The target is a bacterial MIP18 family-like domain-containing protein, whose residues carry no prefix below: MEERTKEQIWELLRKVHDPELGVNIVDLGLVYDLNWKDEHITVEMTLTTTGCPMHDMIAGGVRHVLLGELGFTSVDVNVVWEPAWQPAMMSEEAKEFLGYC

The starting antibody Fv, with heavy (H:) and light (L:) chains each numbered sequentially: VH: EVQLQESGPSLVKPSQTLSLTCSVTGDSITRNFLSWIRKFPGNKLEYMGYIYFDDYTYYHPSLKSRISITRDTSKNQHYLQLSSVTTEDTATYYCANILYDYWGEGTLVTVSA VL: DIVLTQSPATLSVTPGDSVSLSCRASQSVRNLLHWYQQKSHESPRLLIKYASTSLSGIPSRFSGSGSGTDFTLSINSVETEDFGMYFCQQDNRLPFTFGGGTKLEIK

Here is the predicted structure of the unmutated complex.
């Protein structure tokens, strides 16, 4: 009965962190888009560098925090490189934490 | 090089709690995700559960009432607790980061009166 | 739960033979099907991820194919070091599950 909300999905995604930076991927501006229907969700996101060995850790983390939550039984993570990530995409809180300003 | 090593008692009595430790050495990136997998006699593998960043956990439904997966980031250790064990819990227990294909050596735990 | 059925259960071959191992899922796992090798007294080792992507350092004689419900691991010209157990594993849906395994043994 309870409908999923975008905010509930975002809260789950905030549990996923870049393990090098110690900041969640939402505050890093890595999540570009969310599309869901029925029991399936697709997350469009990027990483701070291409070819990073953290790709599977972060993308796997997104799948793992969403699988079995809010009625989702199937999750796709689509990692894209356009637009390229930039520090300006971070939240103001994340910029301050990492020393960007 | 990342290394994973399970430790704990090899023999546990029925109705007790099985407690295992996974020690992680090497690259810190793998410390934020760890799975516990067990292999029964007869080569059947079961994915027991995992712990992820910010202590987010998943447990196999058949184990959910008996399992706890936790970690201590200051010691680079992860823990498995399985309560109320029976002889059916006799298995080789692995800790693993399956995203990067790092597996511990495995530890055989026998549940016997 | 998604059941992964591996066949044959045992495959007896002579080094140099080429073989195919089957994994069939009870419902679609898309391409989220992975192949592991486990030799006696060793931990599992990932060979193929996402149905067909070989990991670095895996001999080229190993290849994977399939999608949806039917998957194949192929070994061209089996070597003596290849004998052991082979498991498929899916992580499309919880709970994550393994197949029952195929034992590759010397004839």
């Amino acid at each position: 009965m309870e409908e999923r909300t975008k905010e509930q999905i975002w809260e789950l995604l905030r549990k996923v962190h870049d393990p090098e930076l110690g900041v969640n991927i939402v505050d890093l501006g890595l999540v570009y888009d969310l599309n869901w229907k029925d029991e399936h969700i697709t997350v469009e996101m990027t990483l701070t560098t291409t070819g990073c060995p953290m790709h599977d850790m972060i993308a796997g983390g997104v799948r793992h925090v969403l699988l079995g939550e809010l009625g989702f039984t199937s999750v796709d993570v689509n990692v894209v490189w356009e637009p390229a990530w930039q520090p300006a995409m971070m939240s103001e809180e994340a910029k301050e934490f990492l020393g960007y300003c | 090089e990342v290394q994973l090593q399970e430790s704990g008692p090899s023999l546990v009595k029925p109705s007790q709690t099985l407690s295992l430790t996974c020690s992680v050495t090497g690259d810190s990136i793998t410390r934020n995700f760890l799975s516990w997998i067990r292999k029964f006699p007869g080569n059947k593998l079961e994915y027991m559960g995992y712990i992820y960043f910010d202590d987010y956990t998943y447990y196999h439904p058949s184990l959910k009432s008996r399992i706890s997966i936790t970690r201590d980031t200051s010691k680079n250790q992860h823990y498995l607790q399985l309560s109320s064990v029976t002889t059916e819990d006799t298995a080789t227990y692995y800790c693993a980061n399956i995203l990067y294909d790092y597996w511990g050596e495995g530890t055989l735990v026998t549940v016997s009166a | 739960d998604i059941v992964l059925t591996q066949s044959p259960a045992t495959l007896s071959v002579t080094p140099g033979d080429s073989v195919s191992l089957s994994c069939r899922a009870s419902q679609s796992v898309r391409n989220l099907l992975h192949w592991y090798q486990q030799k006696s007294h060793e931990s599992p080792r990932l060979l193929i991820k996402y149905a067909s992507t070989s990991l670095s350092g895996i001999p080229s004689r190993f290849s994977g194919s399939g999608s949806g419900t039917d998957f194949t691991l192929s070994i061209n010209s089996v070597e003596t070091e290849d004998f052991g157990m082979y498991f498929c594993q899916q992580d499309n849906r919880l709970p994550f599950t393994f197949g029952g395994g195929t034992k590759l043994e010397i004839k």

All structures and binding outcomes here are computational predictions, not measurements.

## Candidate 1

H:T30Y/H:F53L alters CDR-H1 and CDR-H2 of the starting template, which has no reliably modelled pose and thus no assignable contacts. The pair is predicted to weaken binding. The pose remains uncertain, offering no structural explanation, and the template stands.

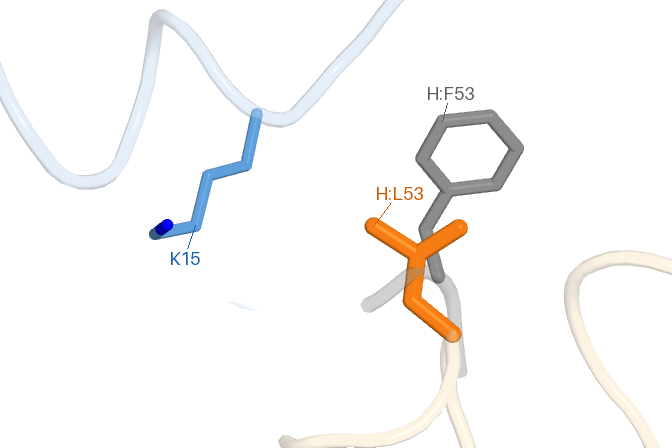
H:F53L near Lys15, with the old binder overlaid on the new pose; old side chains are gray, new ones orange and target residues blue. In every panel, a dashed line is a polar contact in that particular model; the text follows the consensus of the predictions, so the two can differ.

## Candidate 2

H:L99R/L:N92V adds a charge to CDR-H3 and removes an amide from CDR-L3, at positions without established partners. Predicted binding weakens. Again the complex is too uncertain to interpret, and neither mutation is kept.

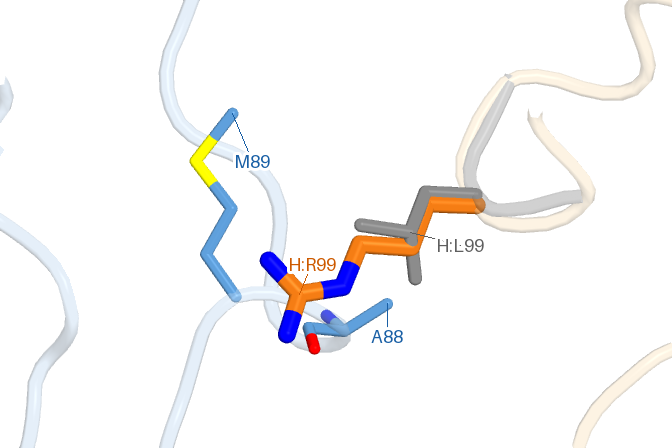
H:L99R near Ala88 and Met89, with the old binder overlaid on the new pose.

## Candidate 3

L:L32Y/L:R93Q replaces a CDR-L1 leucine and a CDR-L3 arginine, neither with known contacts. This is predicted to strengthen binding greatly and becomes the template.

A defined pose emerges. L:Tyr32 lies against Arg63 on a target helix and hydrogen-bonds to Asp76 on a strand, while L:Gln93 grazes Leu67 and Thr73. Tyrosine's ring and hydroxyl plausibly serve both partners, but removing a positive charge near Arg63 may also help.

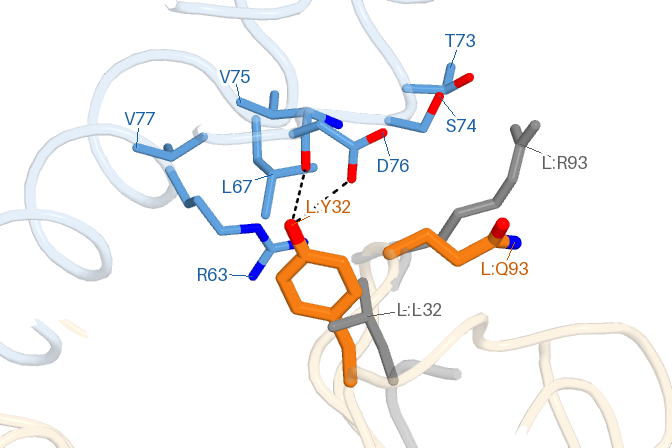
L:R93Q and L:L32Y with Arg63, Leu67, Thr73 and Asp76.

## Candidate 4

H:Y50L/H:L99R changes H:Tyr50 in CDR-H2, which contacts His64 and hydrogen-bonds to its backbone, and H:Leu99, which rests against Gly60. Binding is predicted to weaken sharply, so both are discarded.

The pose becomes unreliable. A long, charged arginine may fit poorly against the helix surface at glycine, although the change at H:50 could contribute.

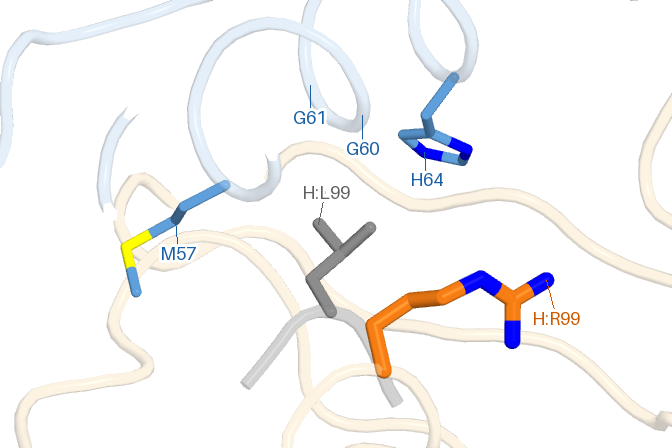
H:L99R with Met57, Gly60, Gly61 and His64.

## Candidate 5

In H:D54F/L:F96Y, the outgoing CDR-H2 aspartate forms a salt bridge with Lys15, and the CDR-L3 phenylalanine contacts His64 and Leu67. A large loss of binding is predicted, and the template stays.

No dependable pose survives. Phenylalanine cannot replace the charge pairing with Lys15, a plausible cause, though this candidate alone cannot clear the added hydroxyl at L:96.

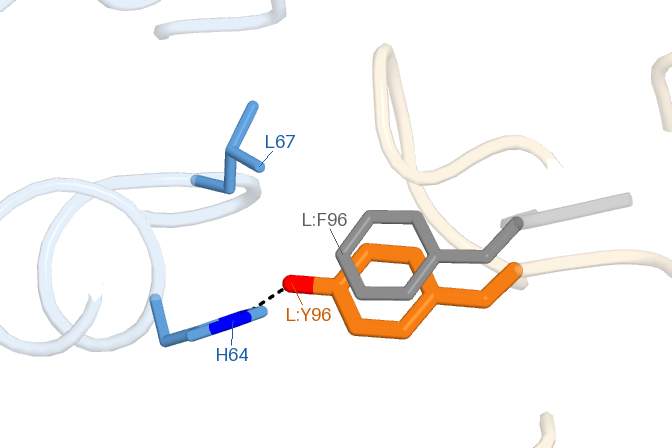
L:F96Y with His64 and Leu67.

## Candidate 6

H:F53S/H:Y100D removes aromatic rings that touch His17 and, from CDR-H3, Met57. The result is predicted to strengthen binding and is carried forward.

H:Ser53 just reaches Lys15, H:Asp100 retains the Met57 contact, and H:Arg31 now meets His17. The smaller serine may make room for that arginine, but neither mutation is tested alone here.

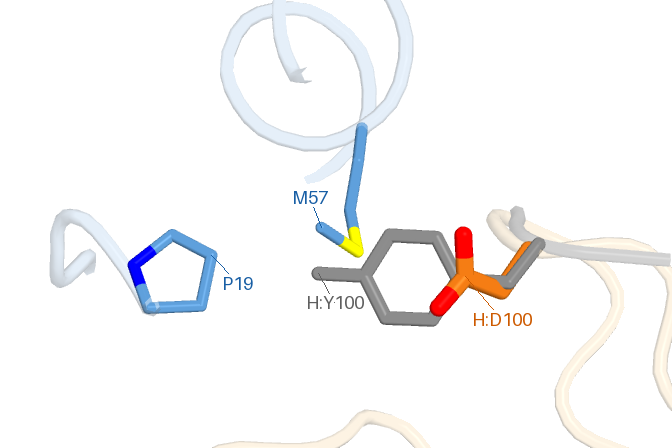
H:Y100D with Pro19 and Met57.

## Candidate 7

H:Y52I/H:Y56L replaces CDR-H2 tyrosines that both contact Lys15 and Val65. H:Tyr52 hydrogen-bonds to the Lys15 backbone, and H:Tyr56 to Glu69 and the Val65 backbone. Predicted binding strengthens, giving a new template.

Those hydrogen bonds disappear, but both replacements keep their neighbours, with H:Ile52 adding His64 and H:Leu56 adding Leu12. H:Ser53 now hydrogen-bonds to Lys15 and L:Tyr50 meets Asp56, while H:Leu99 leaves His64. Compact aliphatic groups probably fit well against Leu12, Val65 and the hydrocarbon stem of Lys15.

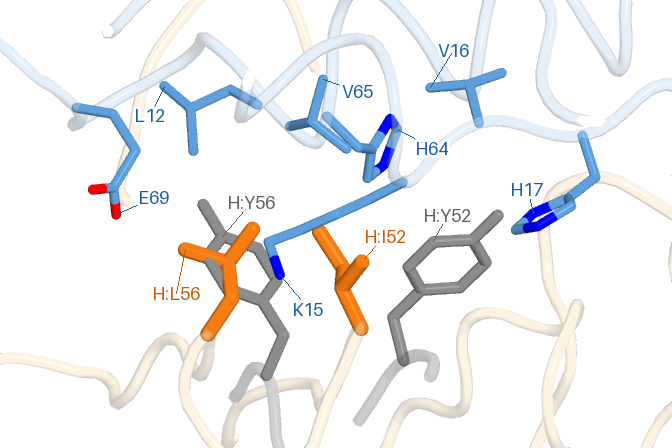
H:Y56L and H:Y52I with Leu12, Lys15, His64, Val65 and Glu69.

## Candidate 8

H:F33L/L:D91V changes a CDR-H1 ring lying across Gly61, His64 and Val65, and a CDR-L3 aspartate salt-bridged to Arg63. Predicted binding is essentially unchanged, and neither is adopted.

H:Leu33 retains only His64, and H:Ile52 loses Lys15. L:Val91 gives up the salt bridge but preserves the position's backbone hydrogen bond to Arg63. A new bond from L:Tyr32 to the Val75 backbone may partly compensate.

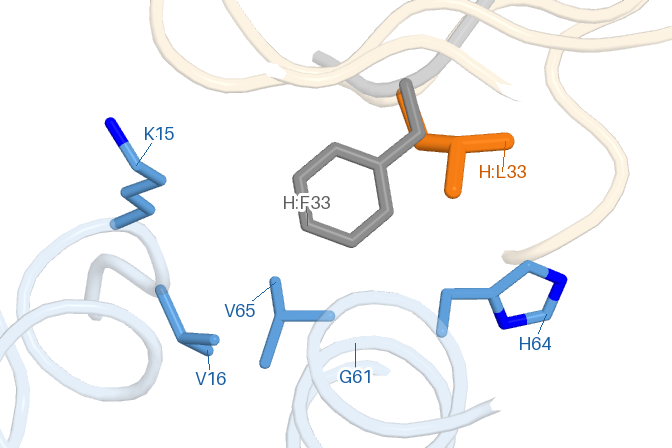
H:F33L with Gly61, His64 and Val65.

## Candidate 9

H:R31S/L:Y32N shortens the CDR-H1 arginine touching His17 and Gly22, and the tyrosine engaging Arg63 and Asp76. The model predicts much the same binding, leaving the template in place.

H:Ser31 has no stable partner, L:Asn32 only brushes Arg63, and heavy-chain contacts with His64 and Lys15 thin out. L:Arg30 gains a hydrogen bond to the Val75 backbone. The contacts hardly explain this tolerance, but L:Tyr32 appears replaceable here.

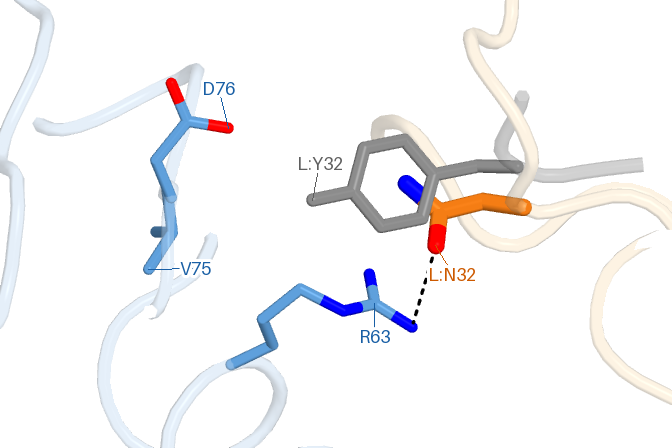
L:Y32N with Arg63, Val75 and Asp76.

## Candidate 10

H:L56I/L:F96Y alters the leucine touching Leu12, Lys15, Val65 and Glu69, and the phenylalanine beside His64 and Leu67. No appreciable change in binding is predicted, and the template holds.

Both replacements keep their partners, and L:Tyr96 adds a hydrogen bond to His64 as H:Tyr50 loses its own. This tolerance points toward H:D54F as the problem in candidate 5, although the templates differ.

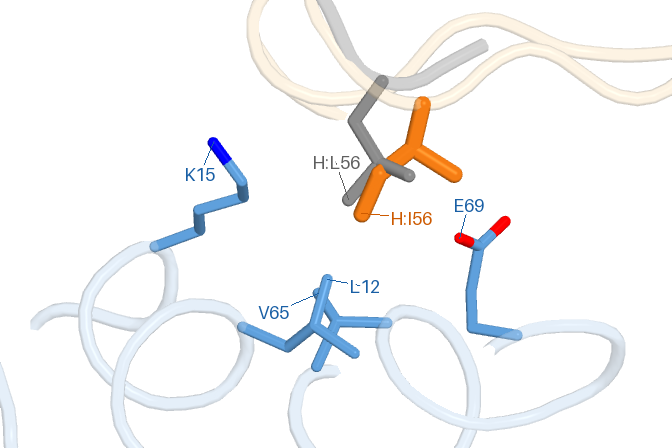
H:L56I with Leu12, Lys15, Val65 and Glu69.

## Candidate 11

H:D100Y restores tyrosine where aspartate contacts Met57. Predicted binding stays level, so aspartate remains.

H:Tyr100 makes no lasting contact, while H:Phe33 shifts from His64 and Val65 to Met57, and H:Arg31 from His17 to Pro19 and Met54. This indifference suggests that H:F53S supplied the gain in candidate 6.

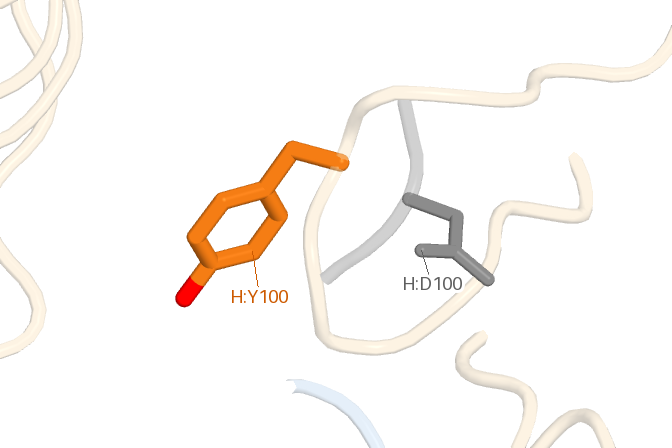
H:D100Y, with the old binder overlaid on the new pose and no target residue close enough to draw.

## Candidate 12

L:Y32S/L:Q93L replaces the tyrosine at Arg63 and Asp76, and a glutamine skimming Thr73. The combination is predicted to weaken binding substantially and is dropped.

L:Leu93 settles against Thr73, but L:Ser32 scarcely reaches Arg63, the Asp76 bond is gone, and L:Asn92 loses its backbone hydrogen bond to Arg63. Since asparagine was tolerated at L:32, ring loss alone is an incomplete explanation. Serine may be too short, or leucine may displace CDR-L3.

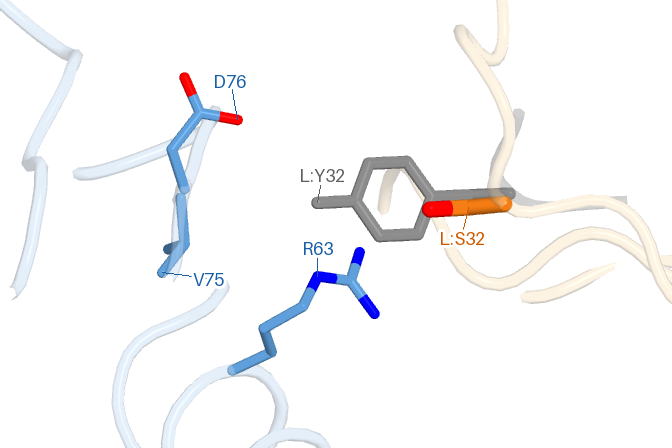
L:Y32S with Arg63, Val75 and Asp76.

## Candidate 13

H:S53T/L:Y32R changes the serine hydrogen-bonded to Lys15 and, again, the tyrosine at Arg63 and Asp76. Predicted binding falls steeply, and the template is retained.

L:Arg32 sits against Arg63 without bonding to Asp76. H:Thr53 loses the Lys15 hydrogen bond, and nearby contacts with Lys15, His17 and Val65 lapse. Repulsion between the arginines and crowding by threonine's methyl group could each contribute.

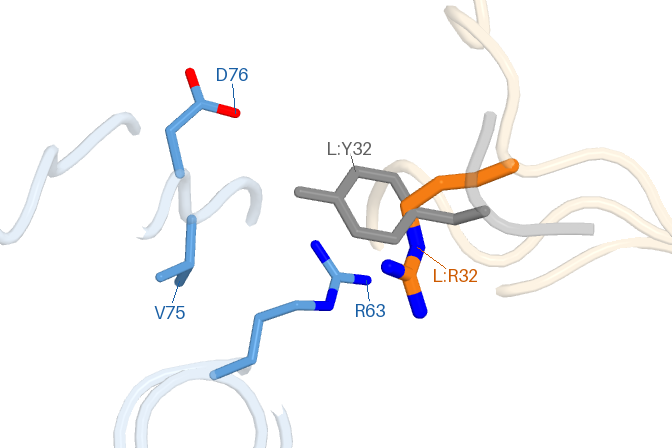
L:Y32R with Arg63, Val75 and Asp76.

## Candidate 14

H:Y50Q replaces the tyrosine that contacts His64 and hydrogen-bonds to its backbone. This single mutation is predicted to strengthen binding and enters the template.

H:Gln50 makes only glancing contact with His64. However, H:Ile98 and H:Leu99 now close against that histidine, and L:Asp91 hydrogen-bonds to it. H:Ile52 loses His64, and L:Asn92 its bond to Arg63. Removing the ring probably lets His64 settle among better partners, which also makes H:L99R the likelier liability in candidate 4.

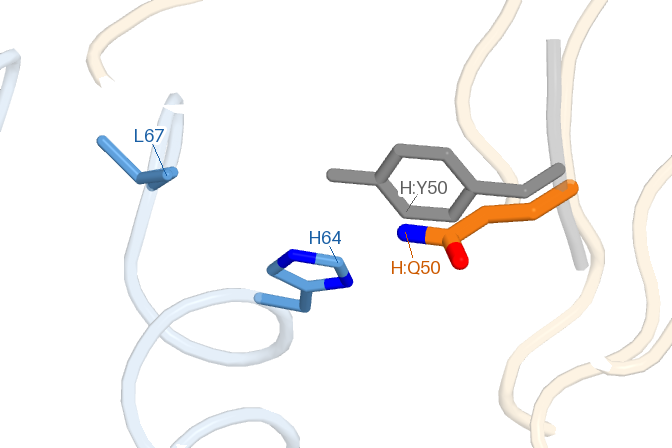
H:Y50Q with His64 and Leu67.

## Candidate 15

H:D100E/L:Y50T lengthens the acid beside Met57 and shrinks the CDR-L2 tyrosine touching Asp56. Binding is predicted to remain about the same, and neither is kept.

H:Glu100 still contacts Met57, L:Thr50 has no consistent partner, and H:Leu99 gains Gly61. Both mutated positions appear peripheral.

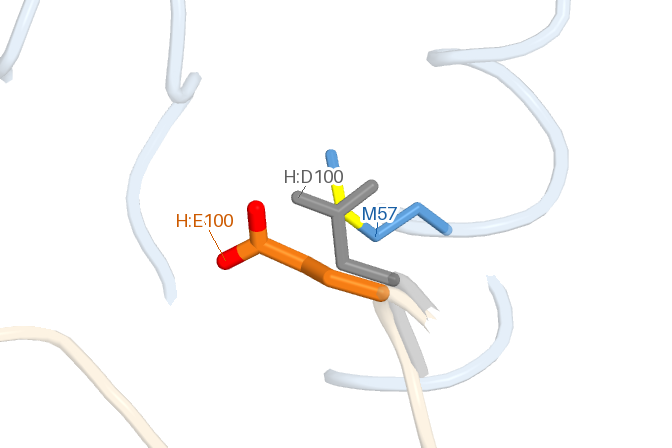
H:D100E with Met57.

## What the predictions favor

The best design is candidate 14, with a confidently modelled interface and far stronger predicted binding than the start. It carries H:Y50Q/H:Y52I/H:F53S/H:Y56L/H:Y100D and L:L32Y/L:R93Q.

Its sequence is: VH: EVQLQESGPSLVKPSQTLSLTCSVTGDSITRNFLSWIRKFPGNKLEYMGQIISDDLTYYHPSLKSRISITRDTSKNQHYLQLSSVTTEDTATYYCANILDDYWGEGTLVTVSA VL: DIVLTQSPATLSVTPGDSVSLSCRASQSVRNYLHWYQQKSHESPRLLIKYASTSLSGIPSRFSGSGSGTDFTLSINSVETEDFGMYFCQQDNQLPFTFGGGTKLEIK

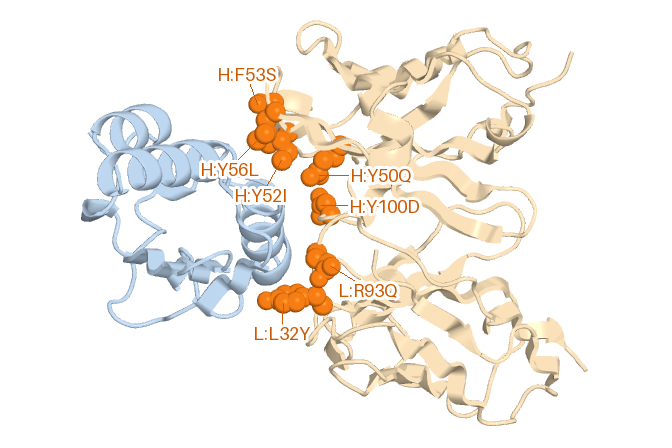
The final complex, with the target pale blue, the binder pale orange and side chains that differ from the start as orange spheres.

The predictions favor hydrophobic coverage of the target helix from Gly60 to Val65, supplied by H:Phe33, H:Ile98 and H:Leu99, with L:Leu94 and L:Phe96 covering adjacent Leu67. His64 is central and seems better accommodated by glutamine than tyrosine at H:50.

Around Lys15, they favor aliphatic residues at H:52 and H:56, a small hydrogen-bonding serine at H:53, and a nearby acid, with H:Asp55 forming the final salt bridge. L:Tyr32 and L:Asp91 engage Arg63, though each can be replaced in some combinations. L:Arg30 pairs with Asp76 despite lying near Arg63, and framework L:Lys49 pairs with Asp56. Positions H:100 and L:50 look permissive.

The changes to avoid, all inferred from paired mutations, are arginine at H:99, phenylalanine in place of H:Asp54, and serine or arginine at L:32 alongside L:Q93L or H:S53T, respectively.